User: The target is acylphosphatase from Agrobacterium larrymoorei, possibly just one domain of it. Its sequence is: MVISHHQFPAPDHPWDNGPAIRKERMTILGSLDTRSFLPWINRHAAKLGLEQHIQHADQARIELILSGPVELIDAMEMGCSLGPINVWVEDIQRAEAVDQSV
The starting binder, a 76-residue minibinder, is: MSLEEFAEFLEGPEAIKFIRVYLKYKKKAESEGREEEFINLLKSFIKEDMPGMDPEVKSEIMKELDKELEEVRKKQ

Folding the sequences together gives this model.
Amino acid sequence: MVISHHQFPAPDHPWDNGPAIRKERMTILGSLDTRSFLPWINRHAAKLGLEQHIQHADQARIELILSGPVELIDAMEMGCSLGPINVWVEDIQRAEAVDQSV
Amino acid sequence: MSLEEFAEFLEGPEAIKFIRVYLKYKKKAESEGREEEFINLLKSFIKEDMPGMDPEVKSEIMKELDKELEEVRKKQ
């Protein structure tokens, strides 16, 4: 019996003692050009491997739900604070999400 | 050169946003012992995800971040 193992098999529980999955609401406040910022948010959350669902978006406030390891949600917060050119972020607030599953 | 002097040397709102975010998260990273991690994360965002930033501004920011990374490593 010959088995080819070109790649390492992924463990079934890669984060049991590491990155617990958190669900957080992130509120971004500022002067927000949503036409450029919403695609940017979607792209950056995907790069980080975070699930995200935008709950509200206007020129002053974006609310989104993020699901993933807390270290990656930290990275998403820092990235959103930078944002694209037409975005000026004044504050980002984070809270544990208490809503039903979306 | 200090980080604030570096930021004043750079032109445009991209540099101002960068230094604000850097200063905001640097203090948190210092208190948690995660400075190298946060510097590398900033480099990643600037390199890959700031499409409106002037390439010369990107290059100067990347050089400054490398200097900060070396300073953090000396602290260890």
Every structure and every outcome here is computed by a structure prediction model; no assay has measured any of it. First round: E14->D/F38->Y/F45->L. Where does this variant land relative to the incumbent, the starting design?

Model: On par, by prediction, so the incumbent stays. E14, on the binder's helix 2, packs against target I85, and the shorter D14 hardly reaches it. On helix 3, F38 packs on target M78, and Y38 still does. F45 covers target H44, G79 and L82; L45 keeps all three and adds M78. Elsewhere, binder R20 loses its hydrogen bond to the backbone of V89. These small gains and losses may roughly cancel.

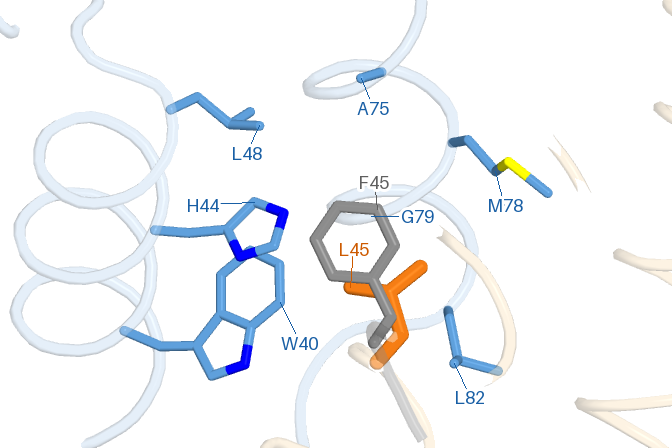
Close-up of F45->L near target residues H44, M78, G79 and L82, with the old side chain in gray, the new one in orange and the target in blue. Dashes in these pictures mark polar contacts in a single prediction; only those that persist from model to model count as bonds in the text.

User: Next, R20->Y/D49->F on the same incumbent. Does it bind the target more tightly?

Model: No; predicted binding is weaker, and the incumbent stays. On helix 2, R20 lies against target W88 and hydrogen-bonds to the backbone of V89. On helix 3, D49 hydrogen-bonds to target H44 and forms a salt bridge with K47. The model can't place either new side chain reliably, so there are no new contacts to read. A likely factor is charge: phenylalanine can't pair with K47 as an aspartate does.

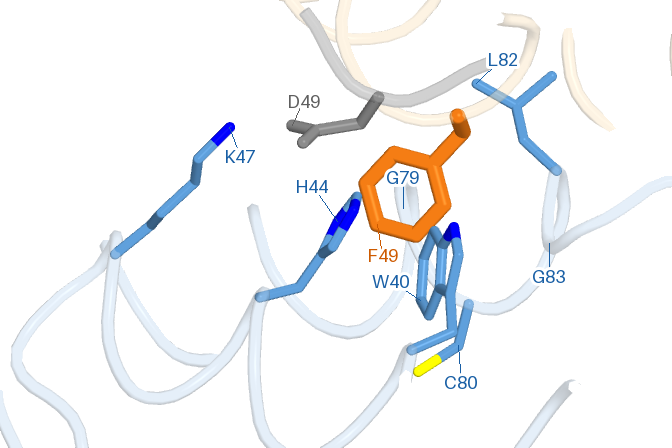
Close-up of D49->F, laid onto the earlier design's pose, near target residues H44, K47 and L82.

User: R20->M/Y25->H: good idea or bad idea for binding?

Model: Bad idea, according to the prediction; binding drops and the incumbent stands. R20 has the contacts just described. Y25, also on helix 2, hydrogen-bonds to target E77 and S81 and packs on E77 and M78. The new side chains have no trustworthy placement. Methionine is uncharged and a poor hydrogen-bonding partner, which probably costs the link to V89, but the round can't divide the loss between the two replacements.

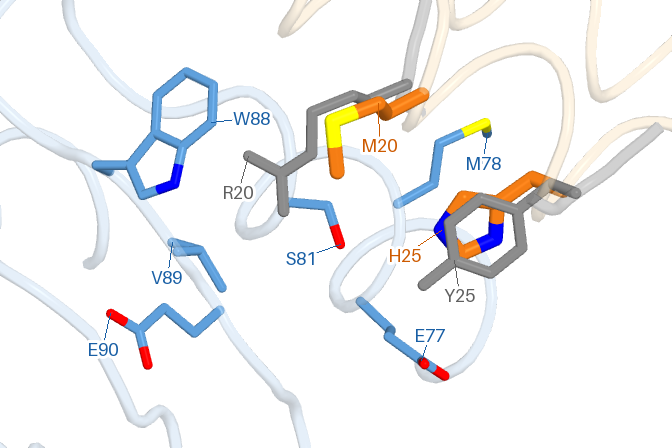
Close-up of Y25->H and R20->M near target residues E77, M78, S81, W88 and V89.

User: Is the effect of K17->M/Y25->F on affinity positive, negative or null?

Model: Negative, as predicted, so nothing is carried forward. K17 sits on helix 2, where its side chain hydrogen-bonds to the backbone of target L82, P84 and V87 while packing on L82 and W88. Y25 bonds to E77 and S81. The modelled pose of the variant is too uncertain to interpret. Both replacements remove polar groups, methionine for an amine and phenylalanine for a hydroxyl, so lost hydrogen bonds are a reasonable suspicion.

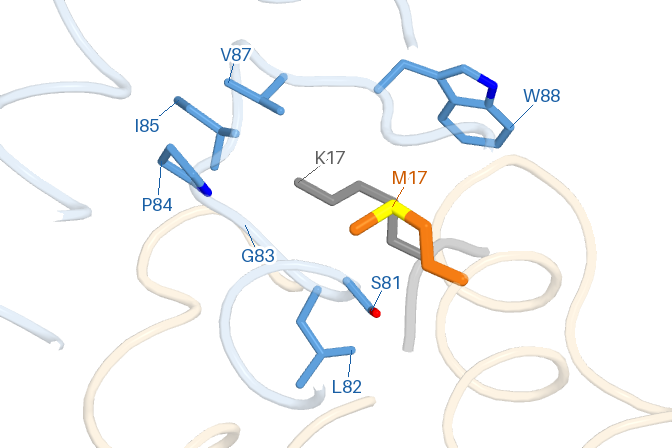
Close-up of K17->M near target residues L82, P84, V87 and W88.

User: What's F38->L/L41->N/D49->Y likely to do to binding?

Model: Likely diminish it, the model says; the incumbent remains. All three positions are on helix 3. F38 packs on target M78, L41 on A75 and M78, and D49 pairs with K47 and H44. No dependable contacts can be given for the replacements. Polar asparagine looks a poor match for the greasy surface of A75 and M78, though the other two changes may matter as much.

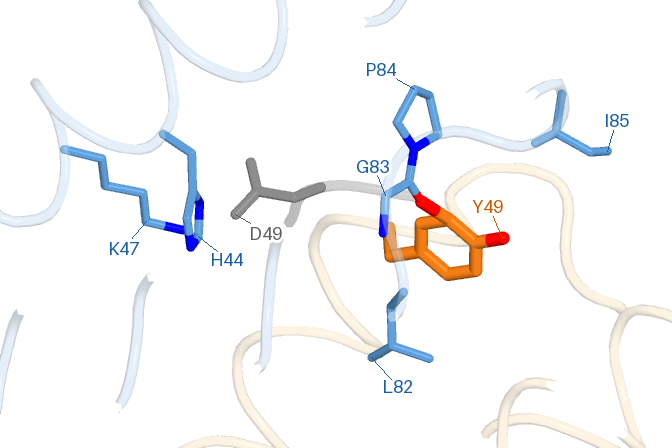
Close-up of D49->Y near target residues H44, K47 and L82.

User: And E14->Q/Y25->A/R34->V: where does that land relative to the incumbent?

Model: Far below it, in the prediction, and the incumbent holds. E14 packs on target I85, Y25 holds E77, S81 and M78, and R34, in a binder loop, makes a salt bridge with D74. The variant's own contacts can't be read with confidence. Still, alanine is too small to replace tyrosine's contacts, and valine has no charge to offer D74. Which loss dominates is unknown.

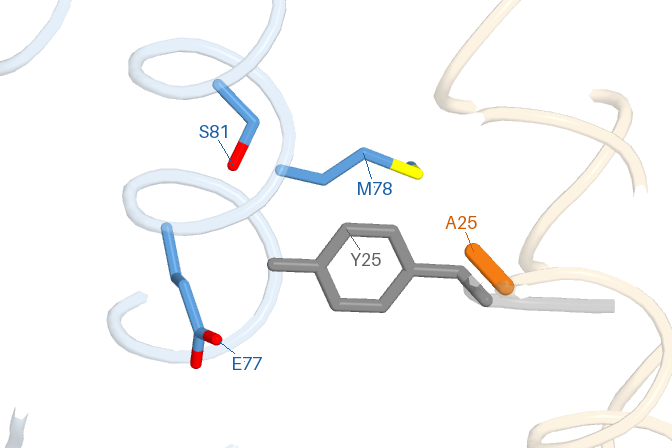
Close-up of Y25->A, laid onto the earlier design's pose, near target residues E77, M78 and S81.

User: L41->V/F45->L/E48->N, still on the starting design. Does it bind more tightly?

Model: Yes, it is predicted to bind more tightly, and all three replacements carry forward into a new incumbent. On helix 3, V41 still packs on target A75 and M78, as L41 does. L45 keeps G79 and L82 but gives up H44. E48 has a salt bridge with K47, while N48 only grazes that lysine; D49 also loses its hydrogen bond to H44. The contact list shows mostly losses, so it doesn't explain the gain.

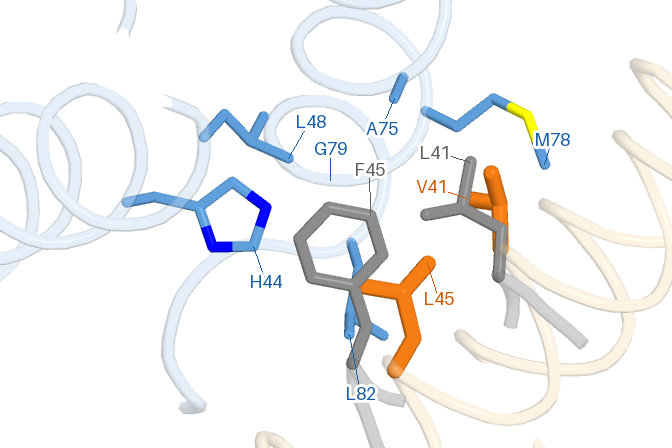
Close-up of F45->L and L41->V near target residues H44, A75, M78, G79 and L82.

User: On that new incumbent, I39->L/N40->L/G52->D: good idea or bad idea?

Model: Good idea; predicted affinity rises, and all three are carried forward. Positions 39 and 40, on helix 3, have no steady contact with the target before or after. Position 52 is in a loop: G52 makes no steady contact, whereas D52 packs on target I85. Y25 also gains packing on S81, and K28 moves away from the like-charged R94, though L42 loses M78. Easing that repulsion may help, but the round can't single out one replacement.

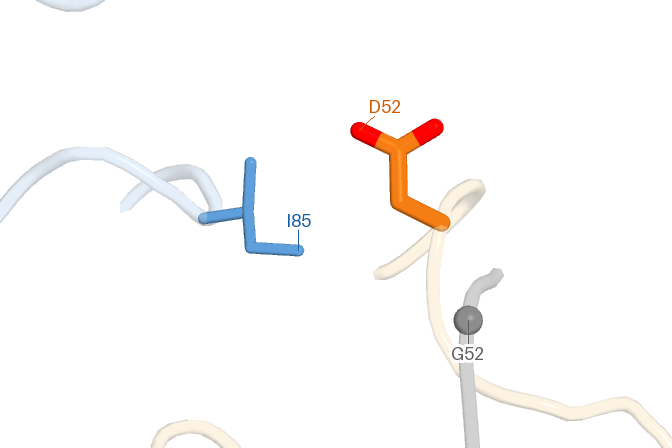
Close-up of G52->D near target residue I85.

User: Is E14->D/K17->H/M50->I positive, negative or null for affinity?

Model: Strongly negative, by prediction; the incumbent stays. K17 now hydrogen-bonds to the backbone of target L82, G83, P84 and V87. H17 keeps just one such bond, to S81, and packs on W88 and V89. Meanwhile D14 packs on I85 better than E14 does, and I50, in a loop, holds L82 and adds G83. R20 loses its bond to V89. Histidine's shorter reach is a plausible cause, though not an isolated one.

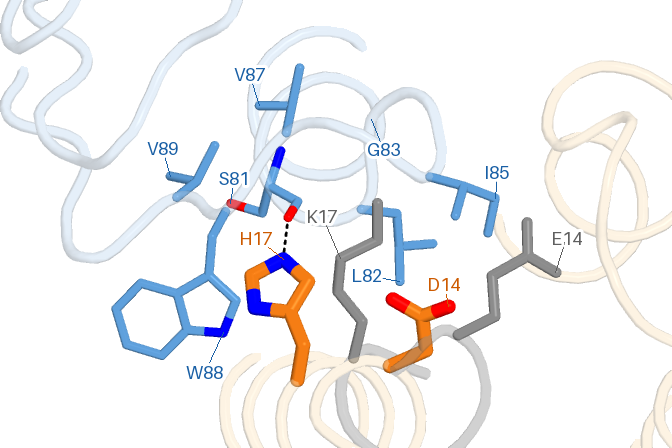
Close-up of K17->H and E14->D near target residues S81, L82, I85, W88 and V89.

User: What's K17->R/V41->L/L42->F likely to do?

Model: Likely diminish binding greatly, on the model's ranking, so the incumbent is unchanged. R17 keeps the positive charge and its packing on target L82 and W88, but hydrogen-bonds only to the backbone of L82. L41, the starting residue restored, packs on A75 and M78 just as V41 does. F42 packs on M78, which L42 only brushes. R20 loses V89 again. Fewer hydrogen bonds may outweigh the added packing; charge alone evidently doesn't preserve K17's contacts.

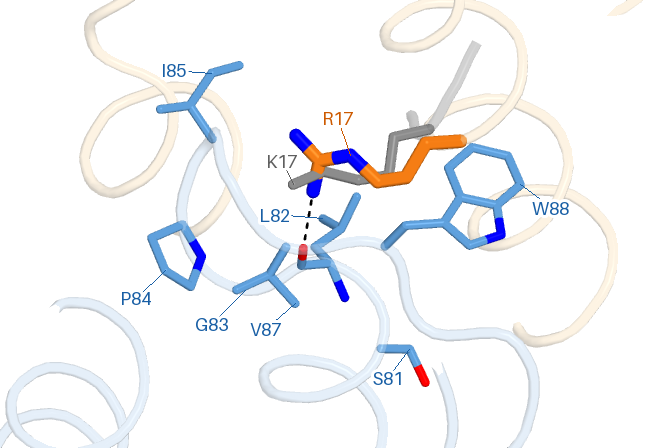
Close-up of K17->R near target residues L82, G83, P84, V87 and W88.

User: R34->K/M50->V: where does it land relative to the incumbent?

Model: On par, as predicted, so neither replacement is adopted. R34 has a salt bridge with target D74; K34 has no steady contact, despite its matching charge. V50 packs on L82 as M50 does. Elsewhere, K24 gains a salt bridge with E77, and D49 packs on H44 while its backbone hydrogen-bonds to W40. Those gains may offset the lost D74 pairing.

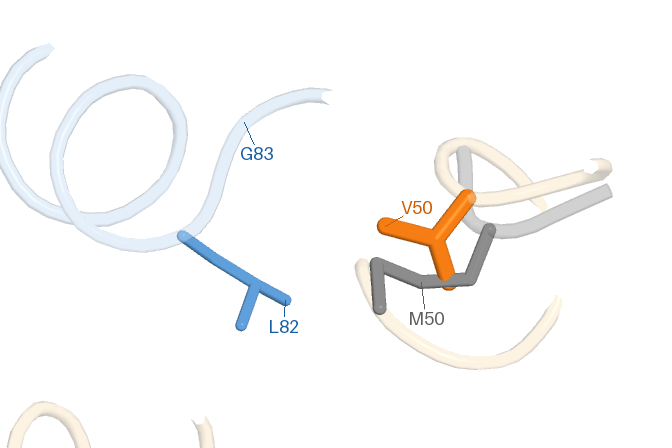
Close-up of M50->V near target residues L82 and G83.

User: Does R20->V/L42->F/D52->I bind the target more tightly?

Model: No; binding is predicted to be far weaker, and the incumbent stays. R20 packs on target W88, hydrogen-bonds to the backbone of V89 and E90, and makes a salt bridge with E90. V20 has no steady contact at all. F42 gains packing on M78, I52 keeps I85, and P13 newly packs on W88. Valine is short and uncharged, so losing the arginine's contacts is the likeliest explanation, though three changes came together.

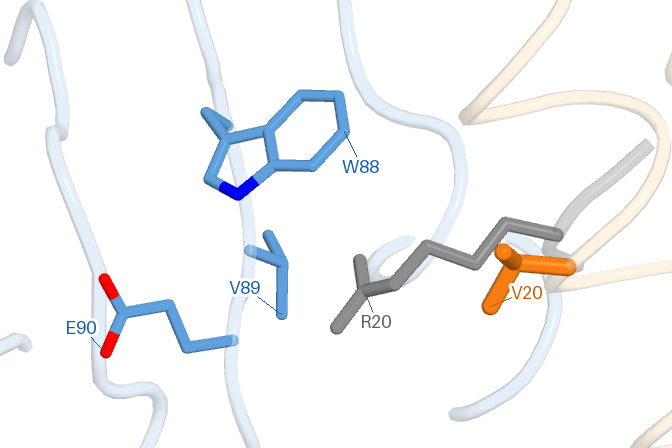
Close-up of R20->V near target residues W88, V89 and E90.

User: V21->A/L45->F/D49->Y: good idea or bad idea?

Model: Bad idea; predicted binding drops sharply, and the incumbent stands. V21, on helix 2, packs on target S81 and L82. L45 packs on M78, G79 and L82, and D49 pairs with K47. F45 restores the starting residue. The model gives no firm position for the new side chains. Tyrosine lacks the negative charge that K47 pairs with, one probable cost among several.

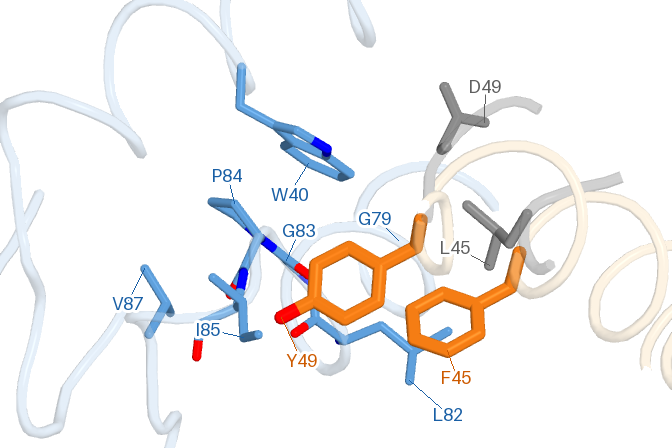
Close-up of L45->F and D49->Y, laid onto the earlier design's pose, near target residues W40, G79 and L82.

User: Is the effect of R20->E/V41->S positive, negative or null?

Model: Negative, in the prediction, and the incumbent is kept. E20 hardly touches target W88 and loses the links to V89 and E90. S41 makes only slight contact with A75 and M78, which V41 packs against. L45 trades M78 for W40. Putting a glutamate where an arginine pairs with E90 swaps attraction for likely repulsion, while serine offers less greasy surface than valine.

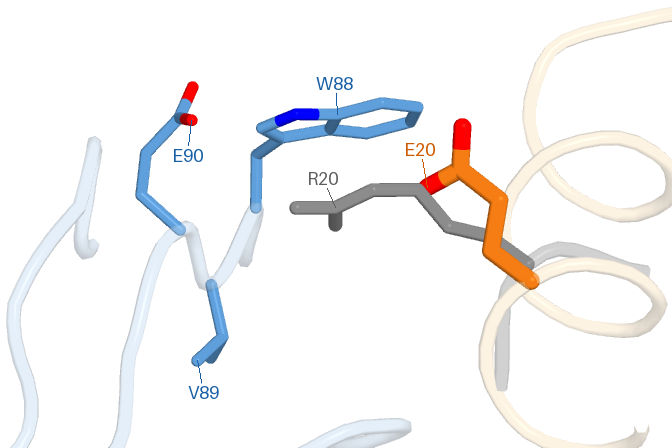
Close-up of R20->E near target residues W88, V89 and E90.

User: What's K17->W/R34->K/F38->D likely to do to binding?

Model: Likely diminish it by a wide margin, the model predicts; the incumbent remains. K17 holds the backbone from target L82 to V87, R34 pairs with D74, and F38 packs on M78. None of the replacements has a position worth reading. A charged aspartate is a poor partner for M78, and tryptophan can't supply lysine's charged amine. The shares of blame stay unresolved.

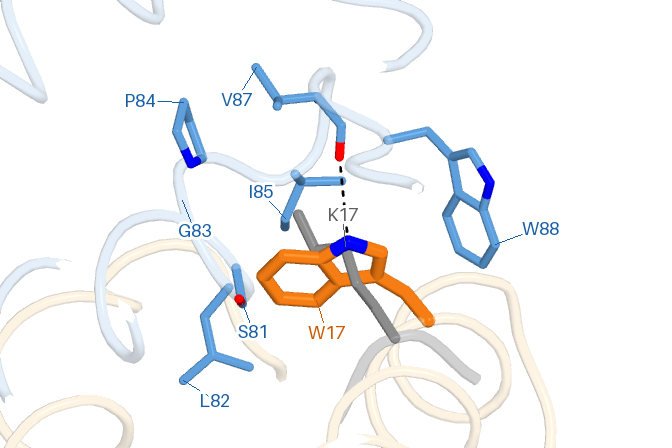
Close-up of K17->W near target residues L82, G83, P84, V87 and W88.

User: R20->K/V21->S/D49->N: above or below the incumbent?

Model: Far below it, by prediction, so no change is kept. K20 still packs on target W88 but loses its bonds to V89 and E90. S21 hydrogen-bonds to S81 and packs on L82. N49 packs on W40 instead of pairing with K47. Y25 loses its bond to S81, and K28 comes near the like-charged R94. The lost charge pairs probably hurt, and a positive charge at position 20 isn't enough by itself.

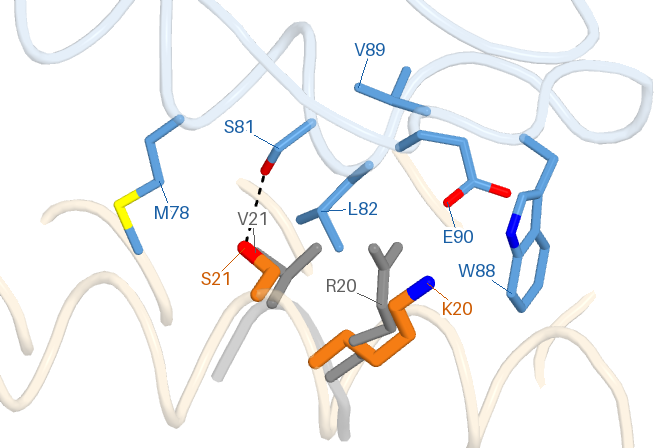
Close-up of V21->S and R20->K near target residues S81, L82, W88, V89 and E90.

User: L3->M/A15->S: does this variant bind more tightly?

Model: Yes, predicted binding is tighter, and both replacements carry forward. Neither position, L3 on helix 1 nor A15 on helix 2, has steady contact with the target before or after. L42 regains packing on target M78, but K28 again sits near R94. The contacts don't account for the improvement.

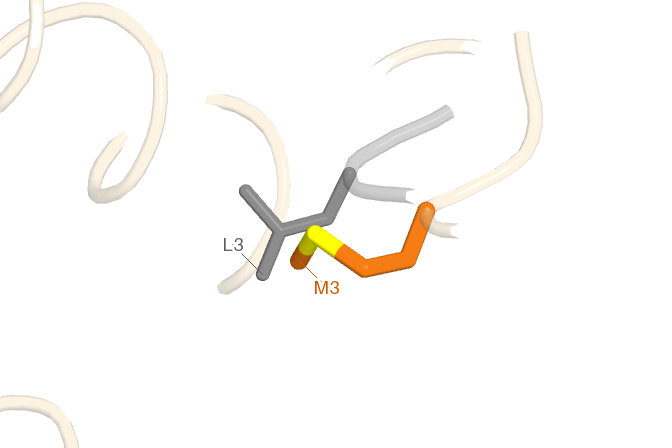
Close-up of L3->M, with no target residue near enough to be drawn.

User: Which design is best overall, and what does it carry?

Model: The last variant, predicted to bind far better than the starting design. It combines L3->M, A15->S, I39->L, N40->L, L41->V, F45->L, E48->N and G52->D.
Final sequence: MSMEEFAEFLEGPESIKFIRVYLKYKKKAESEGREEEFLLVLKSLIKNDMPDMDPEVKSEIMKELDKELEEVRKKQ

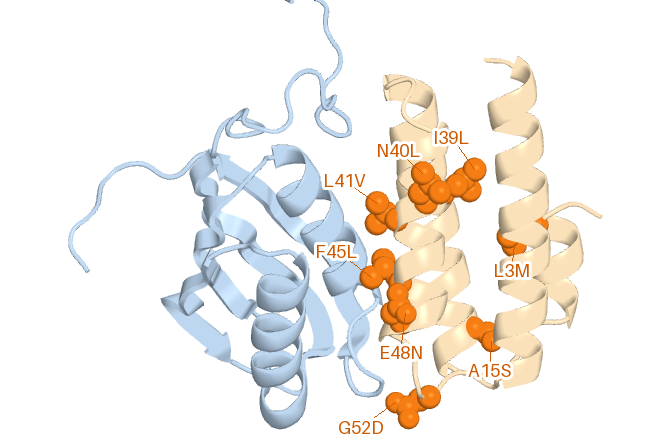
The whole final complex, with the target in pale blue, the binder in pale orange and the side chains that differ from the start as orange spheres.

User: What does this target want from a binder?

Model: The predictions favor a polar helix 2 beside a greasy helix 3. At 17, keep lysine for the backbone of target L82 to V87: methionine, histidine, arginine and tryptophan all appear in losing rounds. At 20, keep arginine for W88, V89 and E90; no replacement tried there succeeds. At 25, tyrosine serves E77, M78 and S81, and V21 fits S81 and L82.

On helix 3, M78 favors greasy neighbors: an aromatic at 38, valine at 41 and leucine at 45. At 49, an acid suits K47. In the loops, R34 pairs with D74, though lysine there once holds level, and D52 sits against I85.

Avoid removing the charges at 20 and 49, or placing polar side chains against A75 and M78. Most replacements were tested in groups, so these are patterns, not isolated effects, and some gains came from positions that don't touch the target at all.